# Editing a minibinder against a STAS/SEC14 domain-containing protein

The target is a STAS/SEC14 domain-containing protein from Polyangium.

Target sequence: MDDTWERVGTHWNRFEAPDLLHTRAVGPISRDEFATALDVIELHAKQGPIFWLVDLTHLDGIAPEARRLLSERDARAFLRGIVLIGGGFSQRVLATLAIKAVRLFWRHKTHVPFVFLADEREARAWIEAERRARPGPHASAGQRADGAAGKEL

Starting binder sequence: SNDDANGRASATQELIVPDPDGDDGGDREYHLKIRLEYDAATRTFLLSVRKTDADGNVKDRSKTVPQEPDQDIDDPDQLEPPLDHLEELIYAN

Co-folded model of the target and the binder:
């Protein structure tokens, strides 16, 4: 289950147990495709929030309704971090605008940390550092929970 | 077209956001067209917002934001600072 790429429209998701959804965006993300991705995240986050790793390399746009979809949910209940990789200037701006719209217009002032990194290797290193700094309910990997990394949001 | 994009980069995104006052029943929304441009010759960003309300009224706002001295626009996570001005432009009178 967790090592299989699954298709959502033109996009691909892979859940990596216990706490990571990996998405490869290809083309524009529609309202319904964005909602489906959020449903998948919520399904896997029942025992605590998870990381979302998004590959932007082939992203061509995000539905204007994306802000509403995120703000209707409590993202802190199912997301502990969003890592964005790949893509050029345009793709990074598209993703940042969607996230900022959520942060500016959220009814309950919820902040989800996000970071832009160059590639998957760096993303996985960042996620591993976050796991060590703030161990979640999914901390079954036997890693030591040293002190917090001092990340401000 | 855009002349091979030599030293210039841009992105445009549409967003639908709520009217912060919501005085008329809470379902009115702004349609935003947001553009960020970078000009390497001047080392500046131009952030532009076209705000269209539910009745079709349009307001355009823009702001020039200088590139910070240590900002590397080719670094994946260093494009956020010019976008921090977005809220100011959305709510400017």

All structures and binding outcomes described here come from computed models of the complex, and none has been measured.

## Trial 1: D77S and E80L

The binder loop edits D77S and E80L are predicted to be tolerated together, leaving binding about the same. Position 77 has no consistent target contact with either side chain. Position 80 gives up a salt bridge to target K100 and instead rests its leucine against target T96, so the loss and gain may roughly cancel. The starting sequence remains the working design.

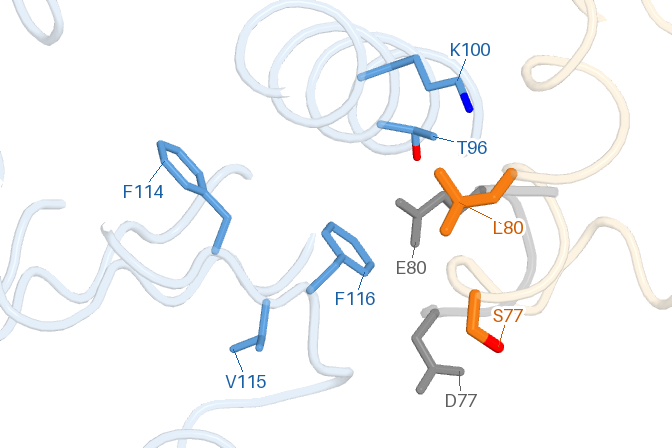
E80L and D77S are shown with target T96, K100 and F116, with old side chains in gray, new ones in orange and target residues in blue. Throughout, dashed lines are the polar contacts of just the one model drawn; only those that persist from model to model count as bonds in the text.

## Trial 2: A11V and E80I

Combining A11V and E80I makes predicted binding weaker. A11, on the binder's first strand, fits against target F89, S90 and V93, while binder E80 pairs with target K100. The variant cannot be placed reliably on the target. A branched valine may crowd the alanine's site, and isoleucine cannot keep the salt bridge, but the two effects cannot be separated. Neither edit is kept.

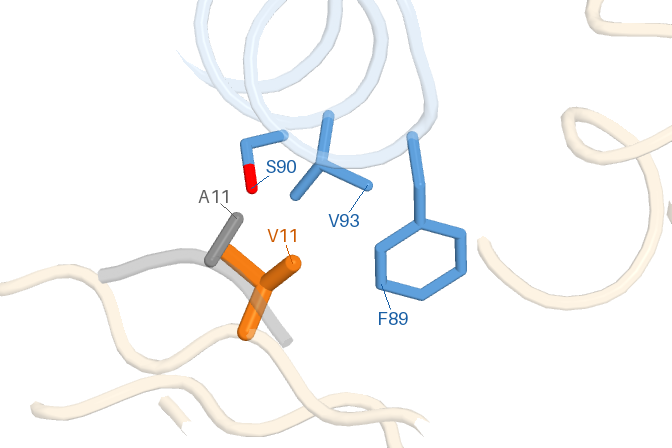
A11V is shown beside target F89, S90 and V93.

## Trial 3: S48R

S48R, on the binder's third strand, is predicted to be damaging. The serine has no lasting contact with the target, and the arginine variant has no well-defined binding position, so contacts do not explain the result. The working design keeps S48.

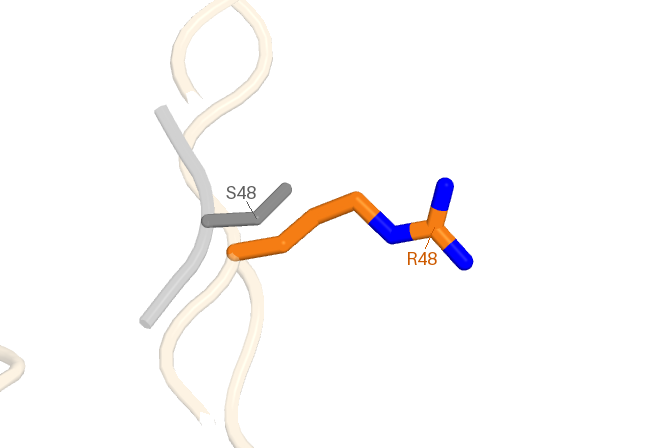
S48R is shown with no target residue near enough to draw.

## Trial 4: I16F

With I16F, predicted binding is essentially unchanged. On the binder's first strand, I16 lies against target P64. Phenylalanine contacts both P64 and target E65, and backbone hydrogen bonds form with target P64 and R67. The larger ring appears to fit, but additional contacts do not automatically improve a design. The edit is not carried forward.

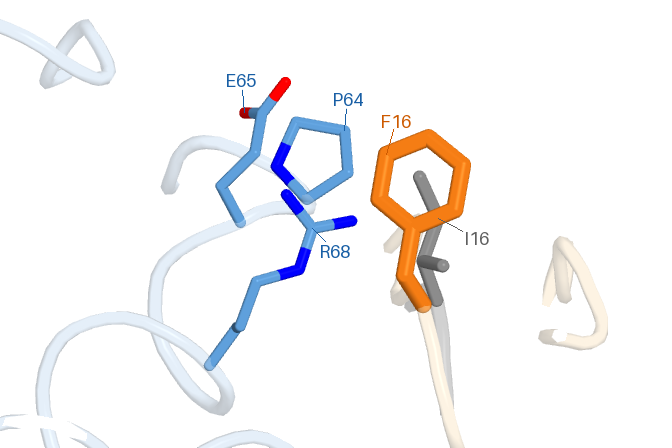
I16F appears alongside target P64, E65 and R68.

## Trial 5: E29W

Predicted binding is much weaker after E29W. The glutamate, on the binder's second strand, forms a salt bridge with target R68, and with tryptophan there the complex has no dependable arrangement. The likely cost is the loss of a complementary charge, perhaps compounded by the bulk of the ring. E29 stays.

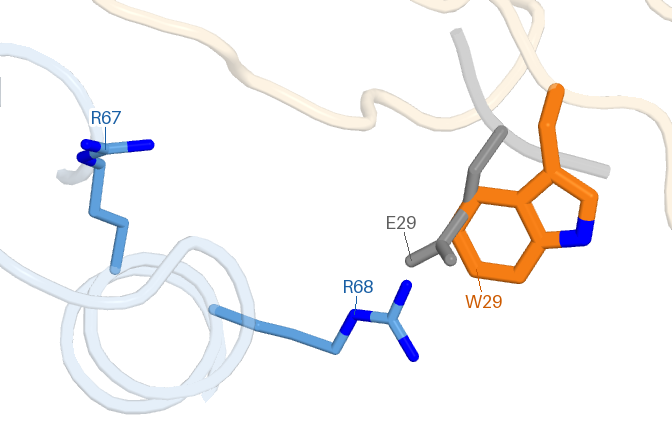
E29W is drawn with target R67 and R68.

## Trial 6: I16F and P18E

The pair I16F and P18E is predicted to be damaging. In the working design these first-strand residues touch target P64 and F105, respectively, but their contacts in the variant are uncertain. Since I16F alone is tolerated, suspicion falls on P18E or on the combination. Glutamate plausibly makes a poorer neighbor for an aromatic ring than the nonpolar ring of proline does. Both edits are set aside.

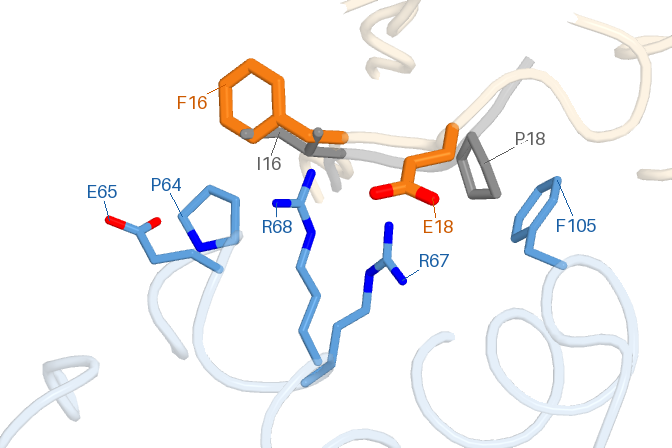
I16F and P18E are shown with target P64, E65, R67, R68 and F105.

## Trial 7: L86W

L86W, in the binder's helix, is predicted to be severely damaging. The leucine only grazes target L97, and the tryptophan variant yields no trustworthy bound structure. A light contact need not mean there is room to fill: the large ring may crowd the target or disturb the binder's own packing. L86 is retained.

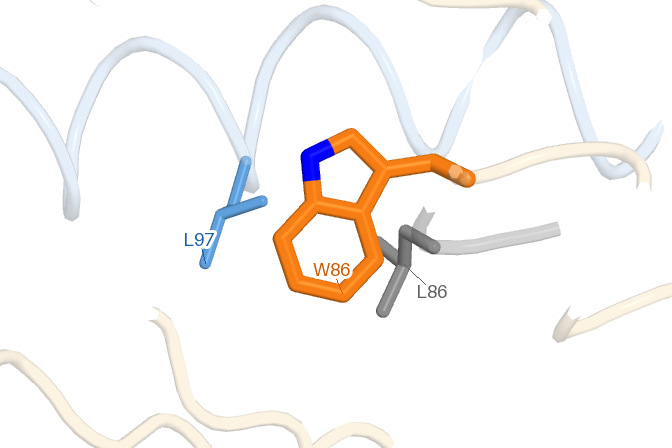
L86W is shown next to target L97.

## Trial 8: I34V

I34V gives stronger predicted binding. This residue on the binder's second strand lies against target L97 both before and after the edit. Valine keeps the branched, hydrophobic character that suits a strand while being one carbon smaller. It may let the surfaces settle together more comfortably, although the unchanged contact does not establish a reason. V34 becomes part of the working design.

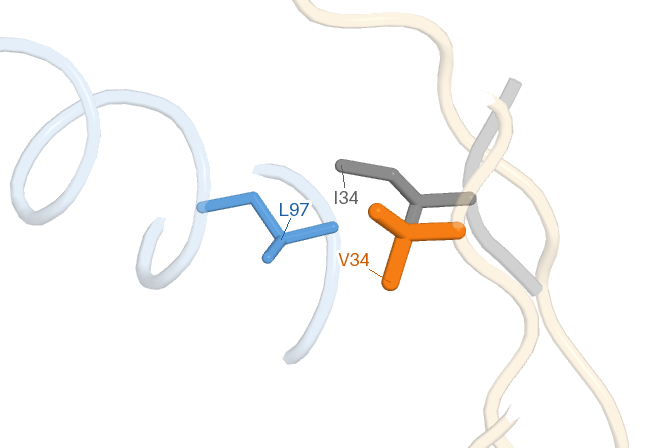
I34V is drawn beside target L97.

## Trial 9: L36M

On the new working design, L36M leaves predicted binding far weaker. L36, also on the binder's second strand, nestles against target F89 and V93, whereas the methionine variant has no clear placement. Both residues are hydrophobic, so shape is probably what matters here, with a flexible, unbranched chain failing to reproduce leucine's fit. The edit is dropped.

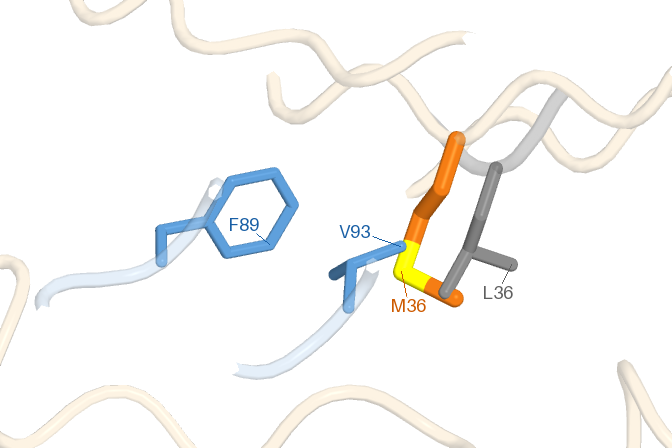
L36M appears with target F89 and V93.

## Trial 10: L15G

The first-strand edit L15G is predicted to be highly damaging. Binder L15 contacts target R67 and L97, and without it the model no longer settles on a reliable complex. Glycine removes the whole side chain and also tends to destabilize strands, so both packing and backbone order may suffer. The working design keeps L15.

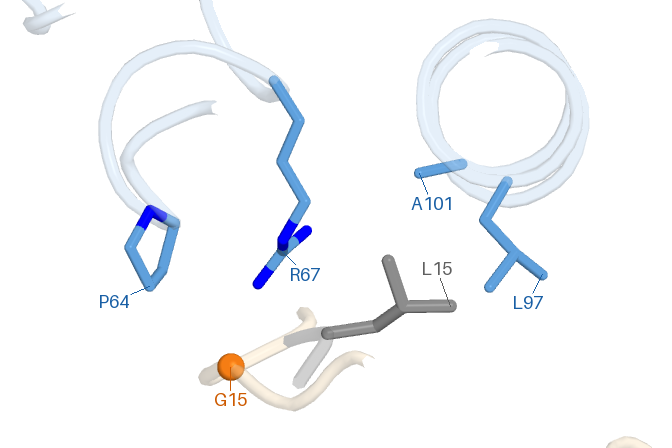
L15G is shown with target P64, R67, L97 and A101, with the variant laid onto the earlier design's pose.

## Trial 11: I16M

I16M is predicted to be tolerated, with no clear gain or loss. In the current working design, binder I16 leans on target R67 and makes a backbone hydrogen bond to it. Methionine only brushes target P64, A101 and F105. Taken with I16F, this suggests that position 16 accepts several hydrophobic shapes without depending on their particular contacts. I16 remains.

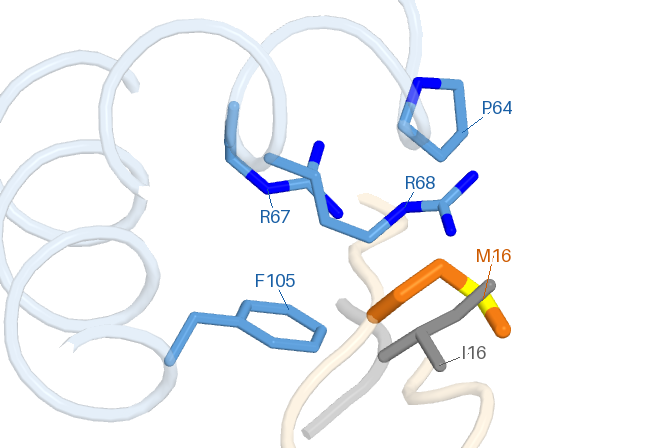
I16M is drawn among target P64, R67, R68 and F105.

## Trial 12: L79E and E80L

Together, the loop edits L79E and E80L are predicted to be advantageous. In the working design as now modelled, binder L79 and E80 each make only a glancing contact with target R92. After the edits, E79 has no consistent target partner, while L80 sits against target F89, R92 and V93. Nearby, binder I73 gains contact with F89, and binder I73 and D75 form backbone hydrogen bonds to R92, although binder L83 loses its contact with target K100.

Swapping the order of the charged and hydrophobic residues may let the loop present leucine to a nonpolar patch and leave glutamate toward solvent. E80L brings no gain in the setting of trial 1, and L79E is never tried alone, so the credit belongs to the pair. Both join V34 in the working design.

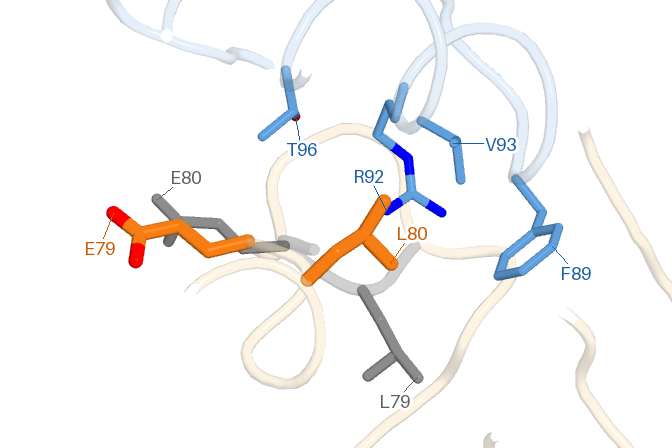
L79E and E80L are shown with target F89, R92, V93 and T96.

## Trial 13: P20E and V34M

Predicted binding becomes much weaker with P20E and V34M. P20, in a binder loop, just reaches target R107, and binder V34 contacts target L97. The variant's position on the target is too uncertain to assign new contacts. Methionine may be too long for a site where valine outperforms isoleucine, but removing proline could also loosen the loop. Either edit could be responsible, and neither is adopted.

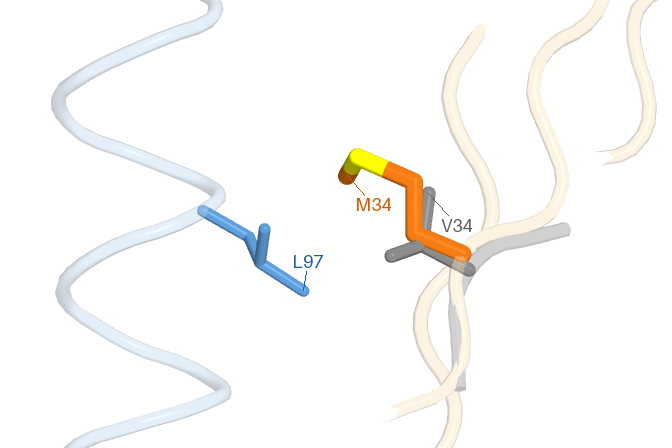
V34M is shown near target L97, with the variant superimposed on the earlier design's pose.

## Trial 14: D77S

On its own, D77S is predicted to be advantageous. Binder D77 now touches target L117 and lies close to the negatively charged target E122. Serine keeps the L117 contact and probably relieves repulsion between the two acids, and the gain comes despite binder Y38 losing contact with target F89.

In trial 1, where D77S accompanies E80L, position 77 has no regular target contact, which may be why no benefit appears there. An edit can be worth revisiting once its surroundings change. S77 enters the working design.

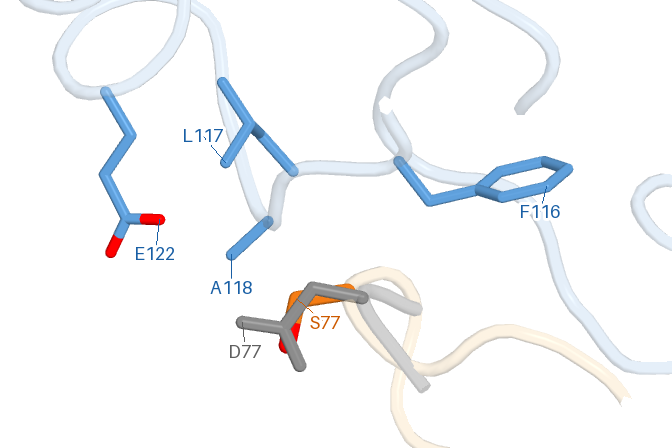
D77S is drawn with target F116, L117, A118 and E122.

## Trial 15: S77N

Changing the same position again, with S77N, results in weaker predicted binding. Asparagine preserves the contact with target L117 and even adds a hydrogen bond to target E122, so the contacts do not account for the decline. Removing the charge is apparently only part of the requirement, and serine's small size or backbone preferences may also suit this loop. S77 stays.

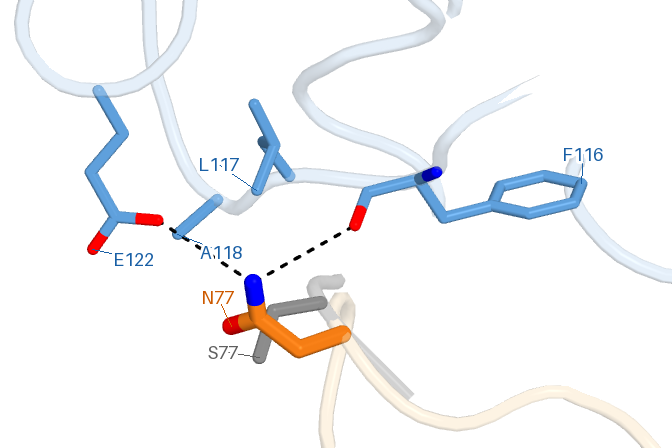
S77N appears beside target F116, L117, A118 and E122.

## Trial 16: E29D and D74L

E29D with D74L is predicted to be tolerated, performing about as well as the working design. Binder D29 maintains the salt bridge to target R68 and also touches target F105. Loop position 74 only skims target R92, whether as aspartate or leucine. Set against E29W, this suggests that negative charge at position 29 matters more than exact side-chain length. Neither edit is carried forward.

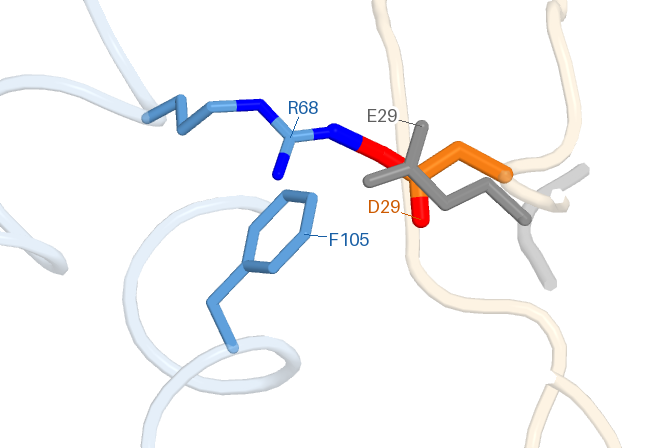
E29D is shown with target R68 and F105.

## The design with I34V, D77S, L79E and E80L

The best design in the series is the working design from trial 14. Its predicted binding is much stronger than that of the starting sequence, and its interface is modelled with confidence.

Final binder sequence: SNDDANGRASATQELIVPDPDGDDGGDREYHLKVRLEYDAATRTFLLSVRKTDADGNVKDRSKTVPQEPDQDIDDPSQELPPLDHLEELIYAN

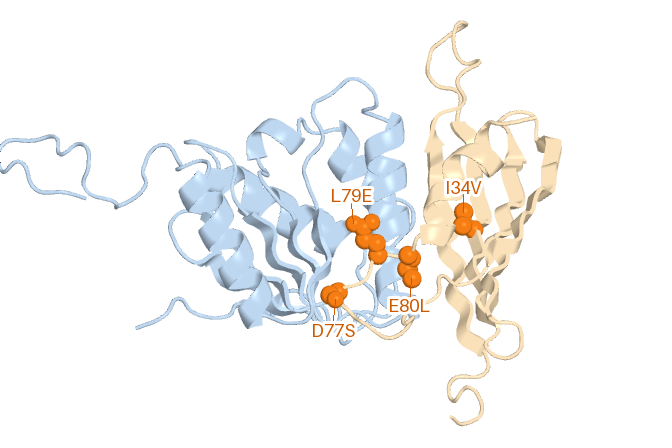
The whole final complex is shown with the target in pale blue, the binder in pale orange and side chains that differ from the start as orange spheres.

## What this target wants from a binder

The predictions favor closely fitted hydrophobic side chains along the target's helical surface at F89, V93 and L97. The binder's strands supply small alanines at 9 and 11, leucines at 15 and 36, and a compact valine at 34. Its loop adds leucine at 80, favored in combination with glutamate at 79. Farther along the target surface, binder V17 and P18 together cover target A101, L104 and F105.

Around this patch, the models favor complementary polar groups. An acidic residue at binder position 29 pairs with target R68, binder D84 pairs with target K100, and binder I73, D75 and Q78 make backbone hydrogen bonds to target R92. Near target E122, binder position 77 does best with a small, neutral serine.

The predictions argue against tryptophan at binder positions 29 and 86, glycine at 15, methionine at 36, arginine at 48, and aspartate or asparagine at 77. A11V, E80I, P18E, P20E and V34M also call for caution, though each appears only within a damaging pair. Position 16 is permissive among the hydrophobic residues tried. Overall, the predictions favor matching shape and charge over adding bulk or contacts.